# A minibinder for the PLAT domain of ATS3B

The target is the PLAT domain of embryo-specific protein ATS3B from Arabidopsis thaliana.

Target sequence: CAYTVIISTSCSSTRYTRDQISVAFGDGYGNQIYAPRLDDPSTKTFEQCSSDTFQINGPCTYQICYVYLYRSGPDGWIPNTVKIYSHGSKAVTFPYNTYVPESVWYGFNYC

Starting binder: QKEYSDTLKDYLADMFRERFGDKADKIARVALKNSKLFHRVMTSSRKKAIEIIEENIDEILAQ

Computed backbone of the complex, before any changes:
């Protein structure tokens, strides 16, 4: 399945981040999508007050009920929302609006 | 567009491979289907995640 993942960065975040940022999401049945290293300096990802759109391929899922972000680096980052769209599922929105701690997966699991 | 060949199962299995050897793939599959275990593993440091698996290893391997 093809997924469109939109990650907005809070206006309270640092102006930019060079940190490594990855995402994982899926359902409660073992179907998962993992996208390491979404960060890309050439496209200026994760700048303050901005949104970034990613096209990610992975297995099809039932209802997406979890998302985790992973950050590694010294700069810090405050995501606002993560929105996930697919043809086969309802779009879901996860309201972060908080600093992501370094070197652990951080997010929501409603499964 | 970005294509990814790696899976979260493989990420988890690699995390567990050194301690649990050839059982790492089963541990990863069980964790992905158990939301409480999965959340604890994902949100913990690598060392703590391994400890969580060790504490529950008999139950995990029985599935």
């Amino acid at each position: 399945c093809a997924y469109t993942v939109i990650i907005s960065t809070s206006c309270s975040s640092t102006r930019y981040t060079r940190d490594q940022i990855s995402v994982a999401f899926g359902d409660g049945y073992g179907n998962q999508i993992y996208a390491p290293r979404l960060d890309d300096p050439s496209t200026k990802t994760f700048e303050q007050c901005s949104s970034d759109t990613f096209q990610i391929n992975g297995p099809c899922t039932y209802q997406i009920c979890y998302v985790y972000l992973y950050r590694s680096g010294p700069d810090g980052w405050i995501p606002n929302t993560v929105k996930i769209y697919s043809h086969g599922s309802k779009a879901v929105t996860f309201p972060y609006n908080t600093y992501v701690p370094e070197s652990v997966w951080y997010g929501f699991n409603y499964c | 567009q970005k294509e990814y060949s790696d899976t979260l199962k493989d990420y988890l299995a690699d995390m567990f491979r050194e301690r649990f050897g050839d059982k790492a793939d089963k541990i990863a599959r069980v964790a992905l289907k158990n939301s409480k275990l999965f959340h604890r593993v994902m949100t913990s440091s690598r060392k703590k995640a391994i400890e969580i698996i060790e504490e529950n290893i008999d139950e995990i391997l029985a599935q």

All structures, and the effect of every change, are inferred from computational predictions rather than measured.

## The helices and the N-terminal loop

The first variant changes the binder's S to D at position 35 and F to H at position 38, which is expected to hurt badly. In the starting design, our reference, these helix 3 residues both touch the target: S35 its C111, and F38 its Y66 and Y68. The variant has no reliable placement, perhaps because a charge and a more polar ring suit this patch poorly.

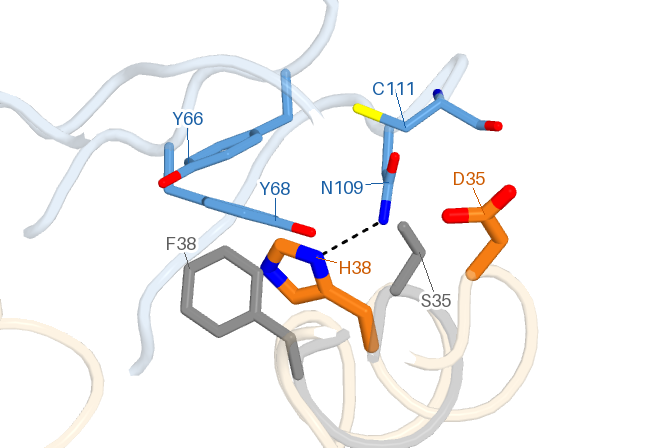
S to D at position 35 and F to H at position 38, with old side chains gray, new ones orange, and target Y66, Y68, N109 and C111 blue. Here and below, any dashes link polar atoms that lie close in one sampled model; the text counts only contacts that most of the models share.

Changing L to K at position 8 and M to Q at position 42 should also hurt greatly. L8, in helix 1, rests against target A24, Q32, Y34 and Y66, while M42, in helix 3, covers target Y68 and W105. No convincing complex emerges, and a plausible cause is putting polar groups on this largely aromatic surface.

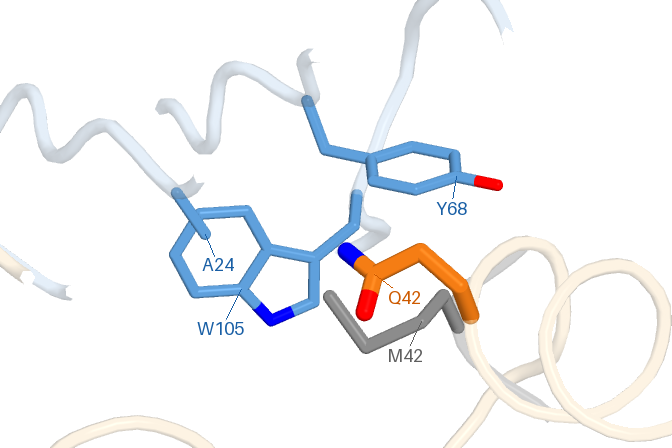
M to Q at position 42, overlaid on the reference pose, with target A24, Y68 and W105.

With D to F at position 6 and L to M at position 32, severe harm is again expected. The loop residue D6 lies against target Y34, and L32 of helix 2 against target Q32. The variant's placement is too uncertain for contacts to explain the loss.

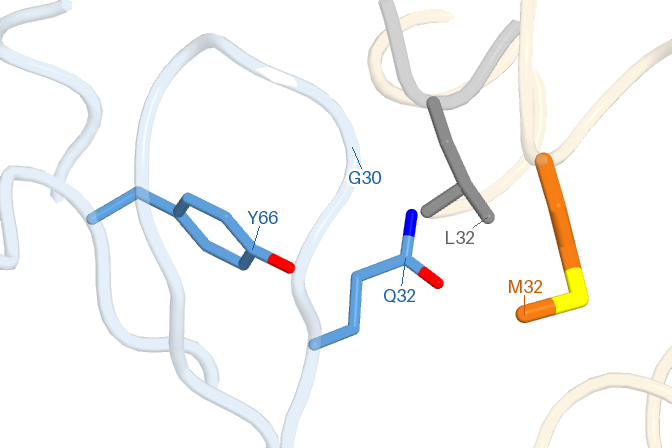
L to M at position 32, beside target G30, Q32 and Y66.

Y to L at position 4 with H to F at position 39 is expected to hurt sharply. Binder Y4 touches target A35, P36 and I56, and binder H39 hydrogen-bonds to target Y68. Phenylalanine cannot make that bond, but without a trustworthy pose the cause stays open.

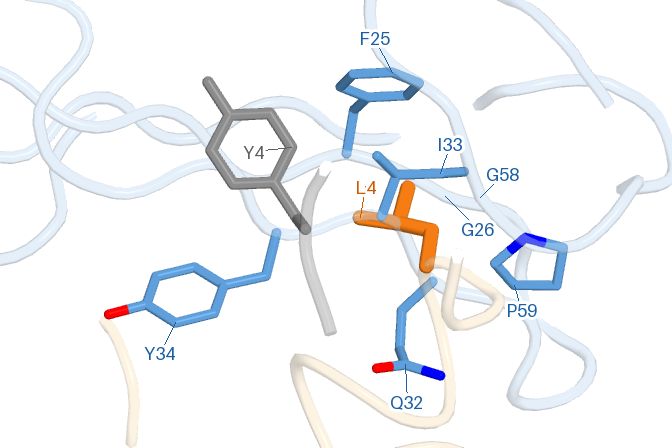
Y to L at position 4, overlaid on the reference pose, near target Q32, I33 and Y34.

Next come S to N at position 5 and S to M at position 35, together expected to help greatly. Position 5 makes no lasting contact either way. Position 35 trades target C111 for G28, and methionine's long nonpolar chain may cover backbone that this glycine leaves exposed. Binder D6 and H39 also gain target P36 and Y66, respectively, while binder F38 leaves target Y68. Neither change is tested alone, and both pass into the new reference.

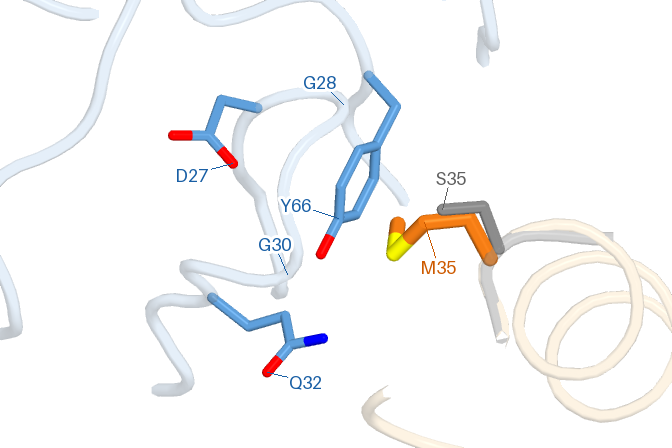
S to M at position 35, with the old binder overlaid on the new pose, near target D27, G28 and Y66.

## Helix 3 and the target's tyrosines

H to W at position 39 plus S to N at position 45 is expected to hurt. Tryptophan reaches target C111 but gives up histidine's contact with target Y66 and hydrogen bond to Y68. Binder M42 also loses its backbone hydrogen bond with target W105, suggesting that the larger ring unsettles the helix. Position 45 only grazes the target in either form.

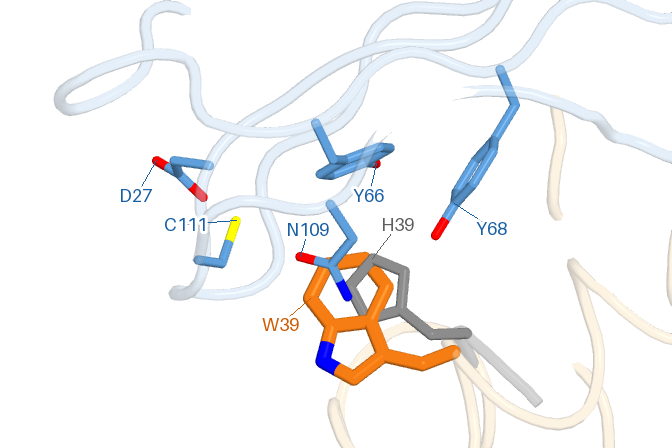
H to W at position 39, among target Y66, Y68, N109 and C111.

Pairing H to W at position 39 with D to Y at position 6 instead should hurt heavily. The reference's D6 touches target Y34 and P36, whereas the variant finds no dependable pose. Comparison with the previous variant hints that an aromatic ring at position 6 adds to the harm.

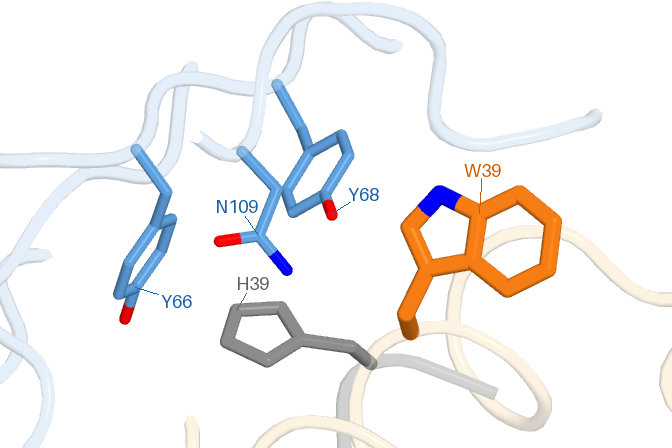
H to W at position 39, beside target Y66, Y68 and N109.

The combination of D to T at position 6 and M to I at position 42 is expected to hurt a great deal. T6 keeps target Y34 but loses P36. I42 still touches target Y68 and W105, yet its backbone hydrogen bond to W105 disappears. Isoleucine branches next to the backbone, which may prevent the close approach that methionine allows.

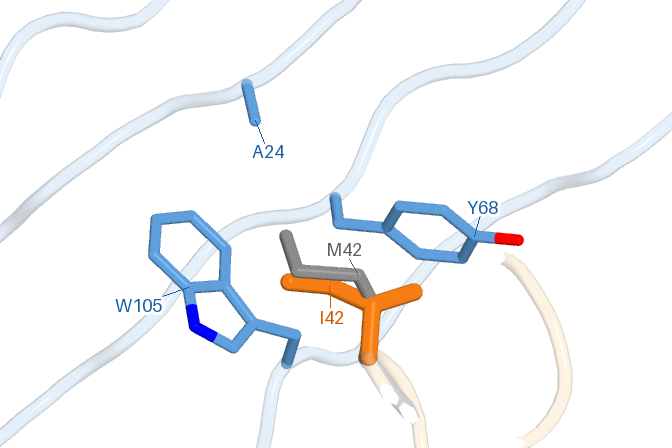
M to I at position 42, with target A24, Y68 and W105.

D to M at position 6 with H to Q at position 39 is expected to make little difference. M6 retains target Y34, while Q39 merely brushes target Y68 and N109. New hydrogen bonds, from binder Q1 and E3 to target N57 and from binder L8's backbone to target Q32, may compensate. The reference stays as it is.

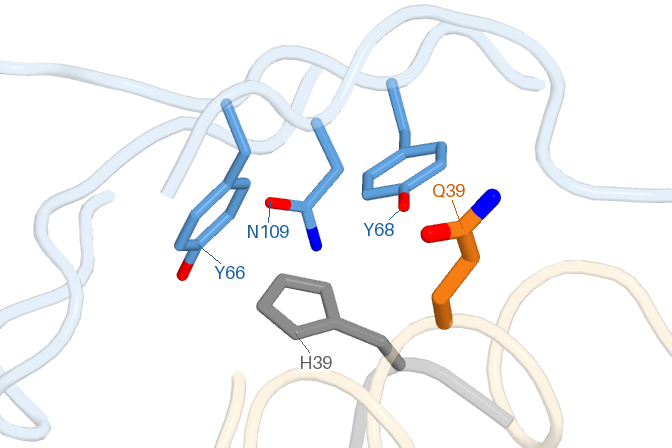
H to Q at position 39, near target Y66, Y68 and N109.

Changing F to Q at position 38 and H to Y at position 39 should hurt severely. Q38 gains hydrogen bonds to target Y68 and N109, while Y39 loses histidine's bond and touches only target Y68. Added hydrogen bonds may not repay the cost of taking a polar side chain out of water.

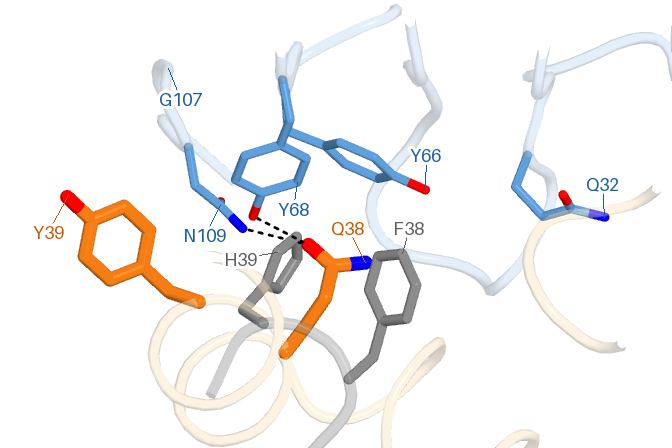
F to Q at position 38 and H to Y at position 39, facing target Y66, Y68 and N109.

## Around the target's Q32 and Y34

Y to F at position 4 with L to V at position 8 is expected to hurt. The binder shifts: F4 takes over L8's place on target A24, Q32 and Y34, and V8 only skims target W105. Valine may be too short to hold that site.

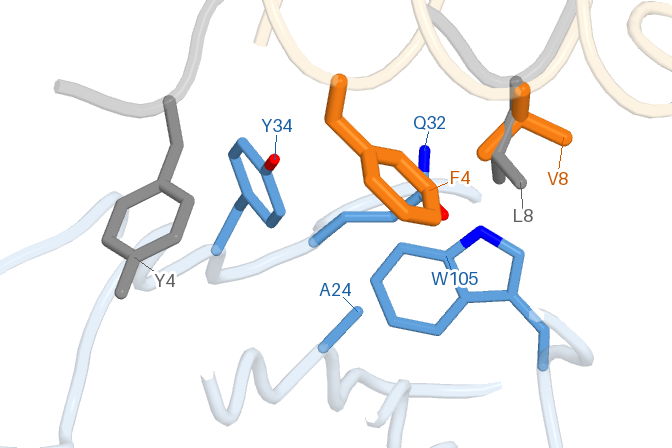
Y to F at position 4 and L to V at position 8, with the old binder overlaid on the new pose, near target A24, Q32, Y34 and W105.

Together, Y to S at position 4 and F to L at position 38 are expected to help. S4 gives up tyrosine's contacts with target A35, L38 and I56, while the binder's L38 keeps target Y66. Target Q32 gains backbone hydrogen bonds from binder L8 and K9, plus contact with binder L32. The smaller side chains may let the helices settle better, and this variant becomes the reference.

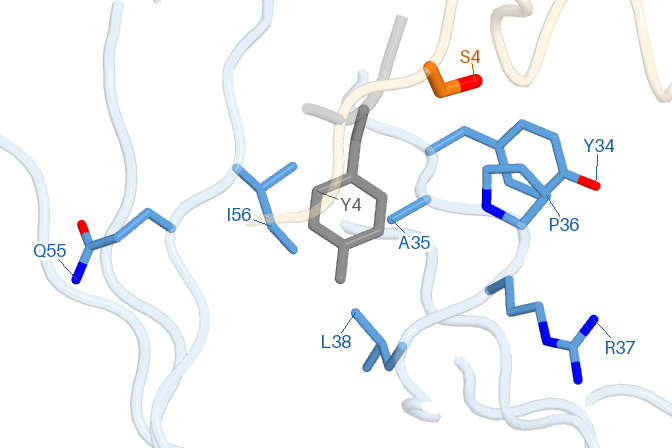
Y to S at position 4, beside target A35, L38 and I56.

L to F at position 8 with L to P at position 32 should hurt greatly. F8 exchanges target Y66 for Y34 and W105, and neighbouring K9 loses its bond to target Q32. P32 loses leucine's backbone hydrogen bond with target G30. Proline lacks an amide hydrogen and may distort helix 2, though either change could be responsible.

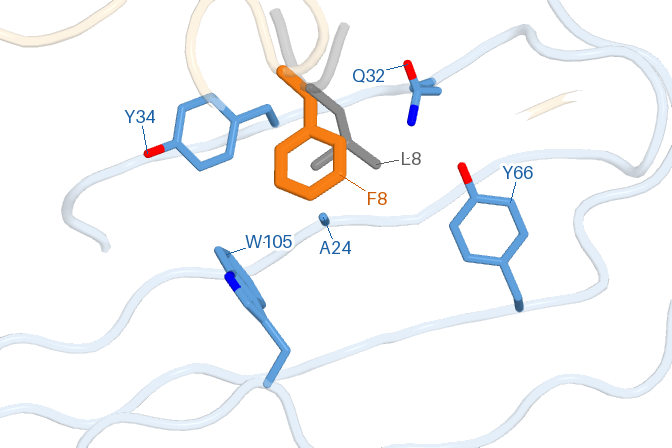
L to F at position 8, among target A24, Q32, Y34, Y66 and W105.

## The target's Y29 loop and aromatic face

With K to I at position 33 and L to F at position 38, the expectation is harm. Position 33 touches target Y29 either way. F38 adds target Y68, but binder M35 loses target Y66 and N109. As with the earlier switch to leucine, this suggests that the smaller residue fits better, although neither comparison isolates it.

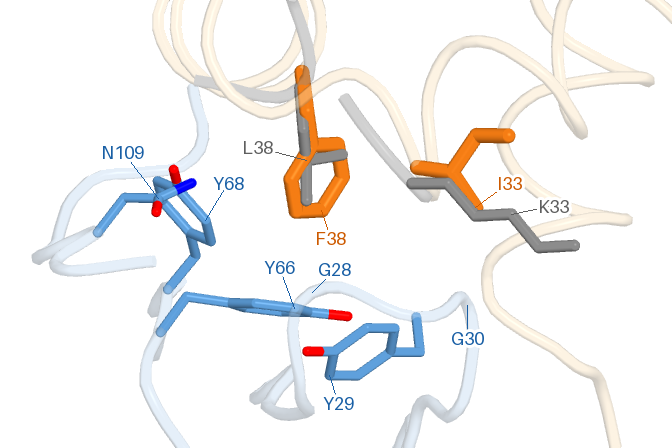
K to I at position 33 and L to F at position 38, with target Y29, Y66, Y68 and N109.

E to L at position 3 plus M to V at position 42 is expected to hurt badly. E3 has no stable contact, whereas M42 engages target Y68 and W105. The variant cannot be placed reliably, but valine branches as isoleucine does, making position 42 the likelier cause.

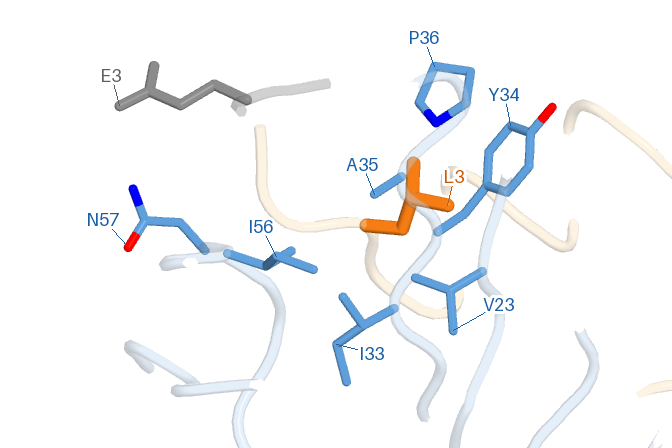
E to L at position 3, overlaid on the reference pose, near target A35, P36, I56 and N57.

Changing Y to K at position 11 and L to K at position 32 should hurt sharply. Binder Y11 lies against target Y34 and W105 and hydrogen-bonds to the latter, while binder L32 meets target G30 and Q32. No credible pose results, possibly because charged lysines replace this packing poorly.

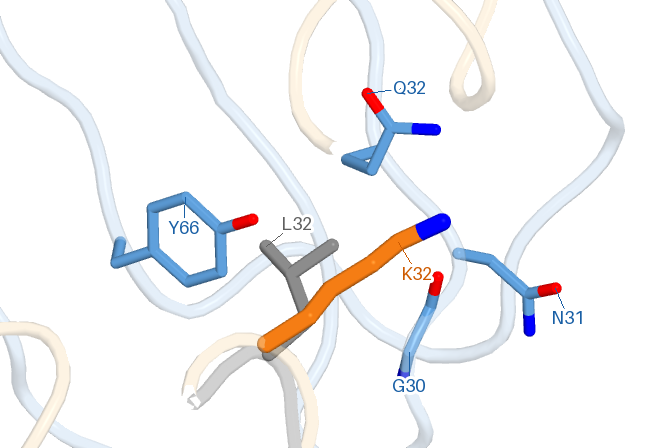
L to K at position 32, overlaid on the reference pose, with target G30, Q32 and Y66.

## The whole interface

The best design carries Y to S at position 4, S to N at position 5, S to M at position 35 and F to L at position 38. Together these are expected to help greatly relative to the start, and the interface is predicted with confidence.

Final binder: QKESNDTLKDYLADMFRERFGDKADKIARVALKNMKLLHRVMTSSRKKAIEIIEENIDEILAQ

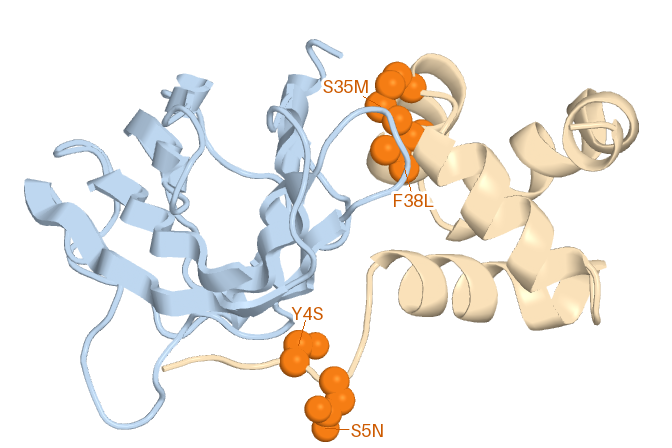
The final complex, with the target pale blue, the binder pale orange and changed side chains as orange spheres.

Because changes came in pairs, preferences at single positions remain inferences. The predictions favor a binder that covers the target's Y34, Y66, Y68 and W105 with leucines at positions 8 and 38, tyrosine at 11 and flexible methionines at 35 and 42. Histidine at 39 supplies a hydrogen bond to target Y68, though glutamine appears tolerable. They also favor keeping the backbone hydrogen bonds from binder L8 and K9 to target Q32, L32 to target G30, and M42 to target W105. Position 4 can be small.

The predictions disfavor variants with larger rings at 39, aromatics at 6, branching near the backbone at 8 or 42, proline at 32, or charged or strongly polar replacements for the nonpolar contact residues.